The target was a DUF2283 domain-containing protein from Actinomycetes.

Target sequence: METPSGTYDAEADAAYFYVVAHIGDDEAVQQEMIDRPDGYVGLDFDRQGRLLGVEVIGARAQLRAETLNALRRIDV

Starting binder sequence: QSFFSRNEILAHLRVLLVQLKNLEFALSKIEGMKEIRNEVSKLREEVKDFYVSIRYDRKDFDPENSEKRLEEYNKKYLSYEDRYREFKEELAAQ

Modelled complex:
């Protein structure tokens, strides 16, 4: 199983996972935010309703440590 | 003086969203704080809507106005947090 492509911002404790190879600046136009006990999971969609990426707010509590540690750091 | 960038506003809002969820949960455990819990729930929904608007309205992003709204939301959160803490202290004194 391949590791997901994504980023982690430790300052905000937020992770982002790319479902597609590249997301353009104006490509994501909708988000569905799912309430979780320890944070949120946001789903980004394009104008045709296709899933572009997944945001995890409150990432330390919601991701396995091995997943989180594999993400590219973008914080400070 | 410079204002926060869009990415900085989003980062602060992510922190605030978690803070509001934690406060709402804490209030849900206290029978006498139902009205305050409902107010916090409304604030959390407002902050969620603001977060989404900042993510998708790049061309209309107004840094000064956005930072001012963020400060107002943070002040409201802190006010509710203080009321929660005061109630807990009152309860412990009985």
């Amino acid at each position: 199983m391949e590791t997901p492509s994504g980023t982690y911002d430790a300052e905000a404790d937020a992770a982002y996972f790319y479902v597609v190879a590249h997301i353009g600046d104006d490509e994501a136009v909708q988000q569905e935010m799912i309430d979780r006990p320890d944070g949120y999971v946001g789903l980004d969609f394009d104008r045709q309703g296709r899933l572009l990426g997944v945001e995890v707010i409150g990432a330390r509590a919601q991701l396995r440590a091995e997943t989180l540690n594999a993400l590219r750091r973008i914080d400070v | 003086q410079s204002f926060f960038s869009r990415n900085e506003i989003l980062a602060h809002l992510r922190v605030l969203l978690v803070q509001l969820k934690n406060l709402e949960f804490a209030l849900s455990k206290i029978e006498g704080m139902k009205e305050i819990r409902n107010e916090v729930s409304k604030l959390r929904e407002e902050v969620k809507d603001f977060y989404v608007s900042i993510r998708y309205d790049r061309k209309d992003f107004d840094p000064e106005n956005s930072e001012k709204r963020l400060e107002e939301y943070n002040k409201k959160y802190l006010s509710y947090e203080d009321r929660y803490r005061e109630f807990k202290e009152e309860l412990a004194a009985q």

All structures and outcomes here were computed, and each verdict rested on a prediction of the interface, not on an experiment.

## Round 1: Position 55

Mutating Arg55 to Glu, in the binder's second helix, gave a design predicted to bind more weakly than the starting one. The arginine had formed salt bridges with target Asp44 and Glu55, both on strands. Glutamate put a negative charge beside these two carboxylates, probably turning attraction into repulsion. Arg55 was retained.

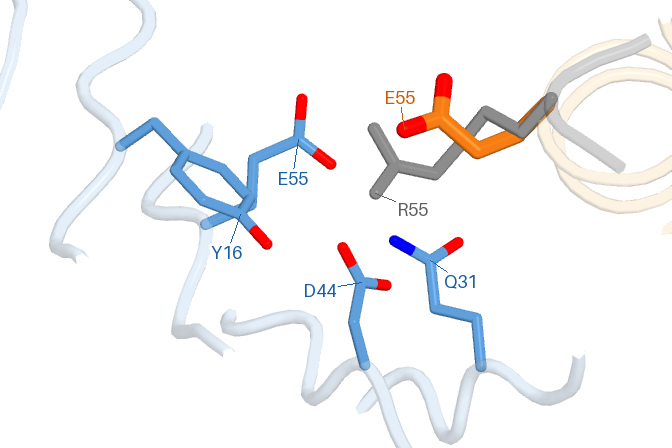
Arg55 to Glu near target Asp44 and Glu55, with the old side chain in gray, the new one in orange and target residues in blue. The close-ups each come from a single predicted structure, whose polar contacts are dashed; the text goes by what most predictions agree on, which may be fewer bonds.

## Round 2: Position 18

Val18 to Ile, in the first helix, left the ranking essentially unchanged. Valine had only grazed target Tyr40, Ile57 and Gly58, whereas the larger isoleucine packed against Tyr40 and Ile57. The extra contact brought no evident benefit, and the starting design remained the running best.

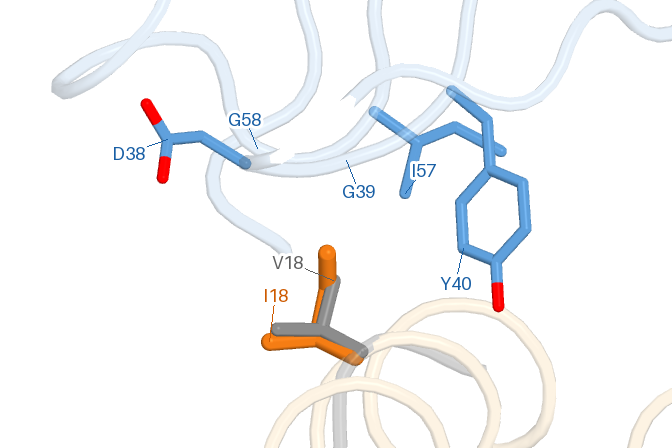
Val18 to Ile beside target Tyr40, Ile57 and Gly58.

## Round 3: Position 21

With Lys21 changed to Ala in the first helix, the design ranked lower. Lysine had made a salt bridge with target Asp35, hydrogen-bonded to the backbone of Arg36 and lain against Gly39 and Tyr40. Alanine scarcely reached this loop region. New packing elsewhere, including binder Phe25 against target Pro37, apparently could not replace the long, charged side chain, so Lys21 stayed.

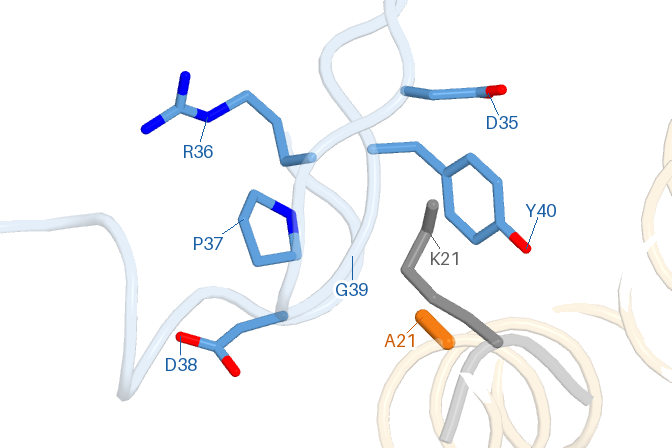
Lys21 to Ala opposite target residues Asp35 to Tyr40.

## Round 4: Positions 17 and 55

Leu17 to Glu in the first helix, combined with Arg55 to His in the second, was far inferior by the score and was discarded. Leucine had packed against target Tyr40, with a backbone hydrogen bond to it, while arginine had paired with target Asp44 and Glu55. The variant could not be placed reliably on the target, so its contacts were unknown. An acid at a hydrophobic contact and a shorter, mostly neutral residue at an acidic site could both have been harmful, but their effects could not be separated.

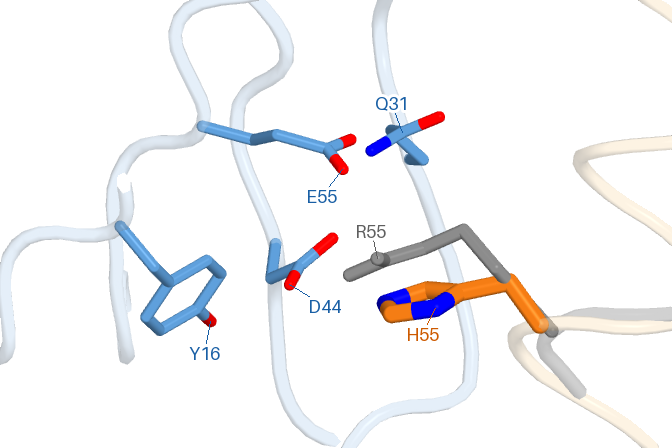
Arg55 to His near target Asp44 and Glu55, with the variant laid onto the earlier design's pose.

## Round 5: Position 56

Replacing Tyr56 with Phe in the second helix produced a design predicted to bind much more tightly. Both rings packed against target Ala28, Val29, Gln30 and Gln31, but removing the hydroxyl eliminated hydrogen bonds to the Gln30 backbone and to Asp44. Elsewhere, binder Val15 gained contact with target Ala12. One possible reading was that those hydrogen bonds had not repaid the cost of stripping water from the hydroxyl, although the contacts alone did not explain so large a gain. This variant became the running best.

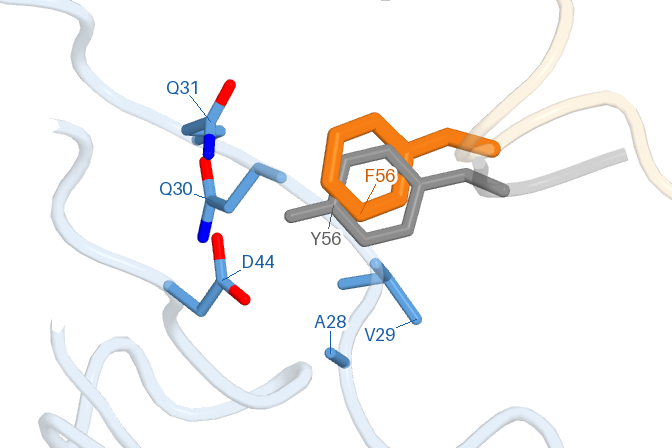
Tyr56 to Phe against target Ala28 to Gln31, with Asp44 nearby.

## Round 6: Position 48

Lys48 to Arg, also in the second helix, ranked below the running best. Lysine had packed against target Met33 and Tyr40 and formed a salt bridge with Asp35, whereas arginine kept only the Met33 contact. A potentially repulsive approach between binder Glu45 and target Asp35 disappeared as well. Since the charge was conserved, the broader guanidinium group probably fitted the site less well. Lys48 was kept.

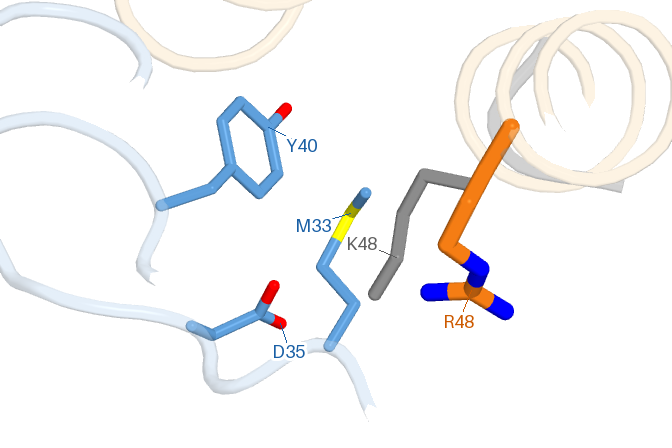
Lys48 to Arg among target Met33, Asp35 and Tyr40.

## Round 7: Position 58

The loop mutation Arg58 to Thr made no appreciable difference to the score. Arginine had formed a salt bridge with target Asp26, which threonine hardly reached. This pairing between two loops seemed dispensable, perhaps because it was flexible and exposed to water. The running best was unchanged.

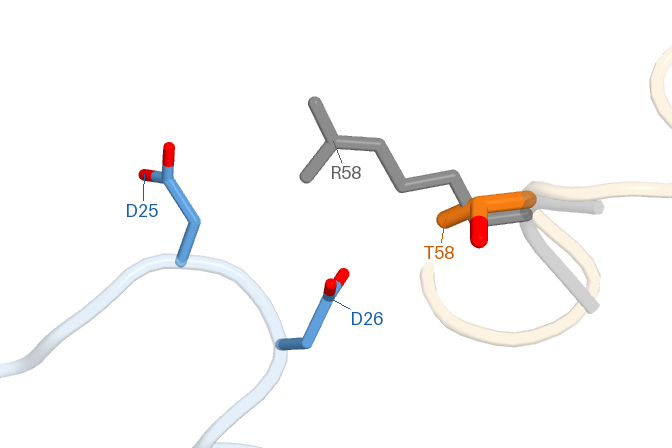
Arg58 to Thr near target Asp25 and Asp26.

## Round 8: Position 55

When Arg55 was mutated to Asn, the design was predicted to bind far more weakly. The short, neutral amide lost the salt bridges to target Asp44 and Glu55 and only brushed Gln31 and Glu55. A new bridge from binder Arg58 to target Asp25 did not compensate. Avoiding repulsion was apparently insufficient at this site, and Arg55 remained.

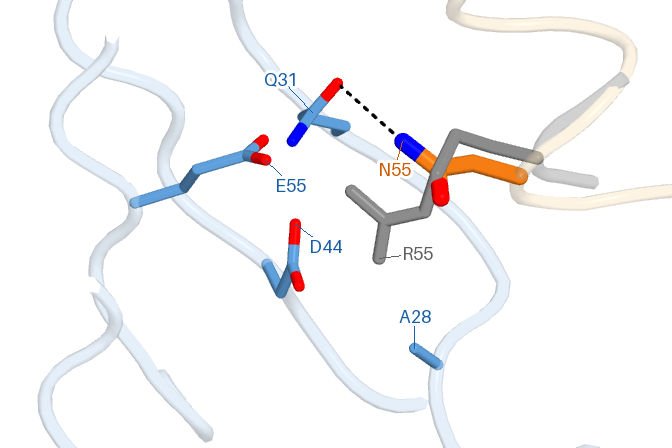
Arg55 to Asn near target Gln31, Asp44 and Glu55.

## Round 9: Position 55

Arg55 to Tyr was inferior to the running best by the score. Tyrosine packed against target Gln31 and Asp44 and hydrogen-bonded to the latter, but both salt bridges were gone, as was a hydrogen bond from binder Arg44 to target Tyr40. Its reach may explain why it cost less than asparagine, though it offered the acidic pair no countercharge. The mutation was not adopted.

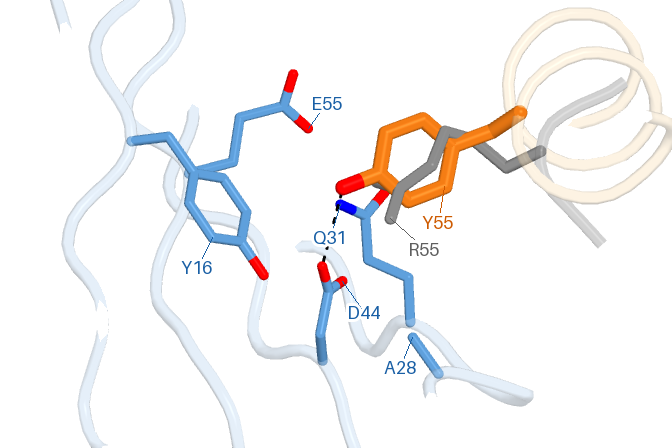
Arg55 to Tyr beside target Gln31, Asp44 and Glu55.

## Round 10: Position 11

Ala11 to Thr, in the first helix, ranked higher and was carried forward. Alanine had made only marginal contact with target Ala12, while threonine packed against both Glu11 and Ala12 in that loop. The somewhat larger side chain probably filled space at the edge of the interface. The gain came despite the loss of the hydrogen bond between binder Arg44 and target Tyr40.

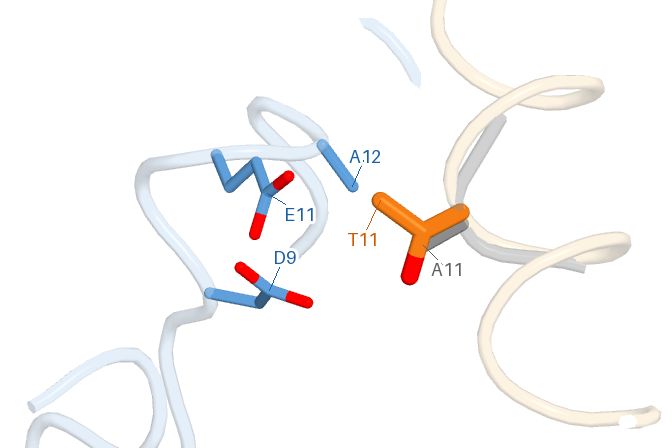
Ala11 to Thr next to target Asp9, Glu11 and Ala12.

## Round 11: Positions 21 and 58

Together, Lys21 to Ser and Arg58 to Asn gave a design predicted to bind more weakly. Serine preserved lysine's packing against target Gly39 and Tyr40 and its hydrogen bond to the Arg36 backbone, adding others to the Pro37 and Gly39 backbones. Asparagine reduced the salt bridge with target Asp26 to a hydrogen bond. Binder Phe25 and Arg44 also gained contacts, so the contacts did not readily explain the decline. Rounds 3 and 7 made the loss of lysine the likelier cause, without proving it. Neither mutation was kept.

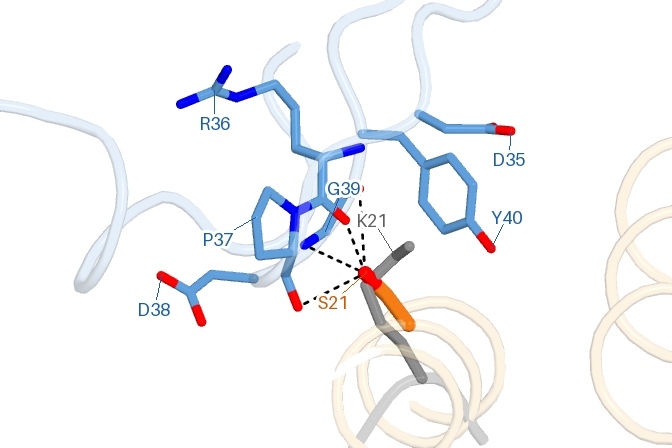
Lys21 to Ser beside target Arg36, Pro37, Gly39 and Tyr40.

## Round 12: Positions 14 and 52

Arg14 to Lys in the first helix, paired with Val52 to Leu in the second, was superior by the score. Lysine reproduced arginine's packing against target Ala12 and Ile57 and its salt bridge with Glu55. Leucine packed against target Gln31, which the shorter valine had only skimmed. That added packing was a plausible source of the gain, but neither mutation was tested alone. Both entered the running best.

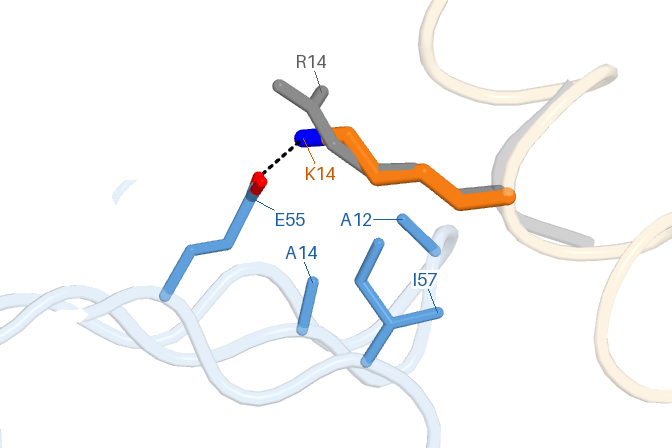
Arg14 to Lys near target Ala12, Glu55 and Ile57.

## Round 13: Position 55

With Arg55 mutated to Lys, the design ranked about level with the running best. Lysine maintained the salt bridges to target Asp44 and Glu55. Set against the earlier substitutions, this suggested that the site needed a positive charge on a long side chain, which either residue could supply. Arg55 was left in place.

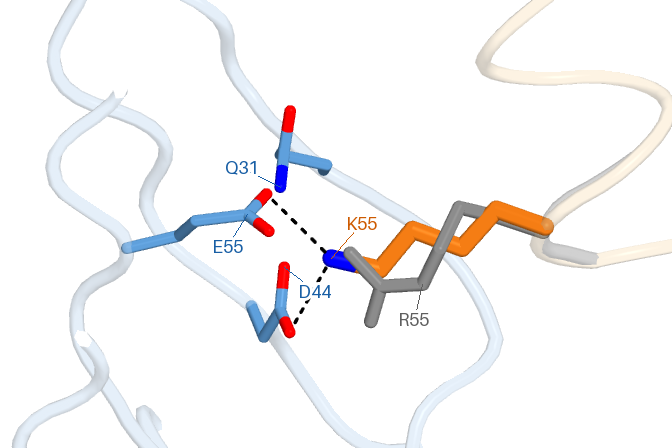
Arg55 to Lys facing target Asp44 and Glu55.

## Round 14: Position 25

Phe25 to His, in the first helix, was predicted to bind about as tightly as the running best. Neither ring made persistent contact with the target, which probably explained why a more polar residue was tolerated. The mutation was not carried forward.

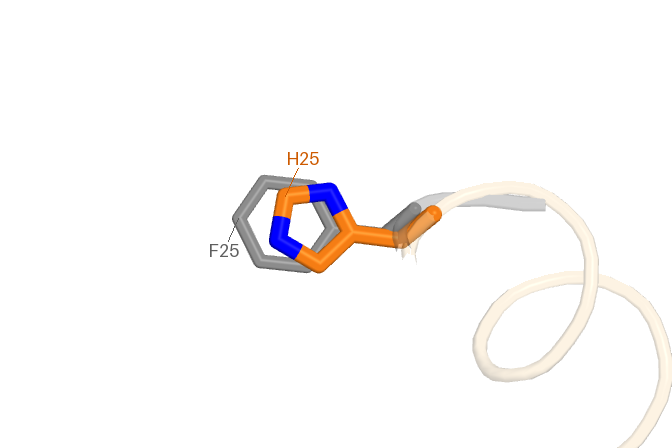
Phe25 to His, with no target residue close enough to be drawn.

## Round 15: Positions 14 and 44

The combination of Lys14 to Gln in the first helix and Arg44 to Glu in the second ranked lower. Glutamine still packed against target Ala12 and Ile57, but made a hydrogen bond to Glu55 in place of the salt bridge. Glutamate packed against and hydrogen-bonded to target Tyr40, yet set a like charge beside Asp35, arginine's former partner. Binder Lys48 also lost its bridge to Asp35, and Leu17 its backbone hydrogen bond to Tyr40, though Leu17 and Leu52 gained some packing. Poorer charge complementarity was the likely cause, with each mutation's share unresolved. Both were dropped.

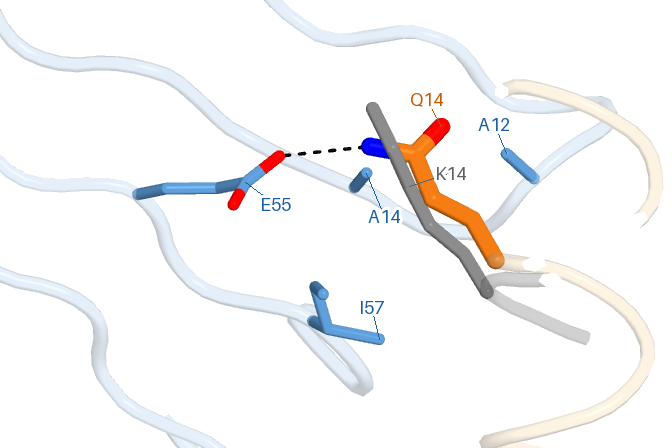
Lys14 to Gln near target Ala12, Glu55 and Ile57.

## Round 16: Position 17

Mutating Leu17 to Met had no clear effect on the ranking. Methionine retained the packing and backbone hydrogen bond with target Tyr40 and also reached Met33, as did binder Leu52. Either hydrophobic side chain appeared adequate here, and Leu17 stayed.

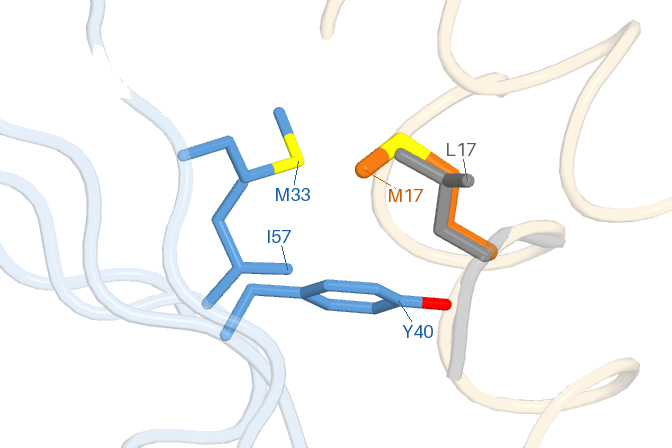
Leu17 to Met among target Met33, Tyr40 and Ile57.

## Round 17: Positions 17 and 39

Leu17 to Met, now accompanied by Glu39 to Gln in the second helix, roughly matched the running best by the score. Methionine again added target Met33 to the existing Tyr40 contacts, while neither residue at binder position 39 consistently touched the target. Comparison with round 16 suggested that removing this charge mattered little. Neither mutation was adopted.

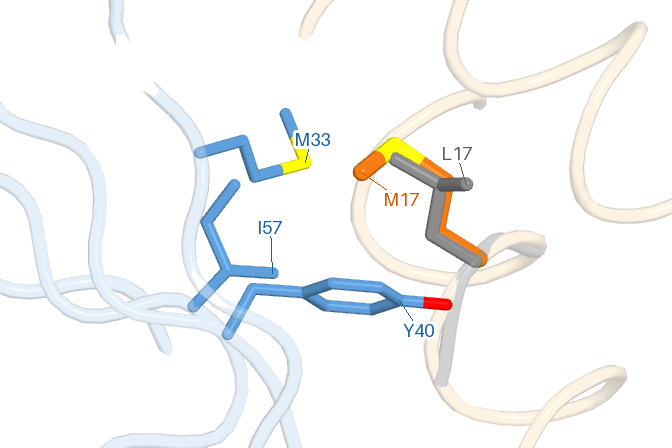
Leu17 to Met in the double mutant, beside target Met33, Tyr40 and Ile57.

## Round 18: Position 49

Asp49 to Asn, in the second helix, ranked neither clearly higher nor lower. Neither side chain made lasting contact with the target, and a new hydrogen bond from binder Thr11 to target Asp9 brought no evident advantage. Asp49 was retained.

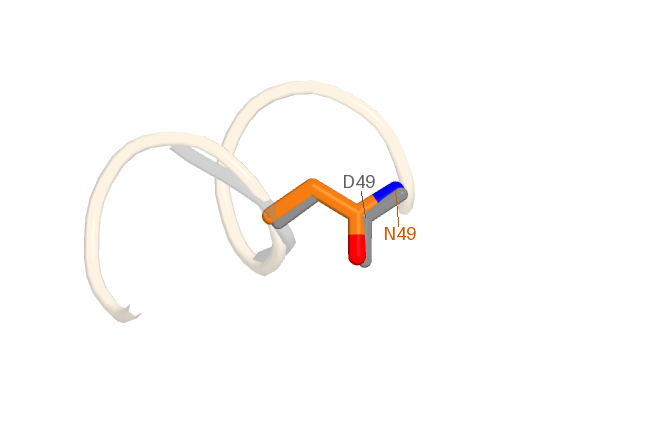
Asp49 to Asn, with no target residue near enough to be shown.

## The final design and the target's preferences

The best design overall was that of round 12, carrying Ala11 to Thr, Arg14 to Lys, Val52 to Leu and Tyr56 to Phe. It had a confidently modelled interface and was predicted to bind far more tightly than the starting design.

Final binder sequence: QSFFSRNEILTHLKVLLVQLKNLEFALSKIEGMKEIRNEVSKLREEVKDFYLSIRFDRKDFDPENSEKRLEEYNKKYLSYEDRYREFKEELAAQ

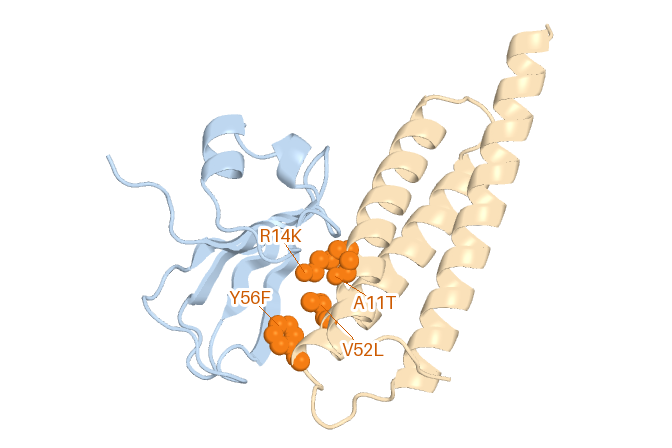
The final complex, with the target in pale blue, the binder in pale orange and side chains that differ from the start as orange spheres.

The predictions favored long, positively charged side chains opposite the target's strand acids. The clearest case was Arg or Lys at binder position 55, bridging target Asp44 and Glu55. Binder Lys21, Arg44 and Lys48 surrounded target Asp35, with lysine preferred to arginine at 48, and binder Lys14 paired with target Glu55. The evidence for positions 14 and 44 came only from double mutants.

For packing, the predictions favored Phe over Tyr at binder position 56, against target Ala28 to Gln31, and Thr over Ala at 11, against the target's Glu11 and Ala12. Leu or Met suited position 17, beside target Tyr40. Binder Leu52 contacted target Gln31, although its benefit was never isolated, and the unvaried Tyr51 lay against target Met33 and Ile57 while hydrogen-bonding to Glu55. The single substitutions tried at binder positions 18, 25, 49 and 58 changed little.

The predictions disfavored acidic or neutral residues facing the target's Asp44 and Glu55, and short side chains at binder position 21. Additional hydrogen bonds or packing did not reliably improve a design, particularly when a well-placed positive charge was given up for them.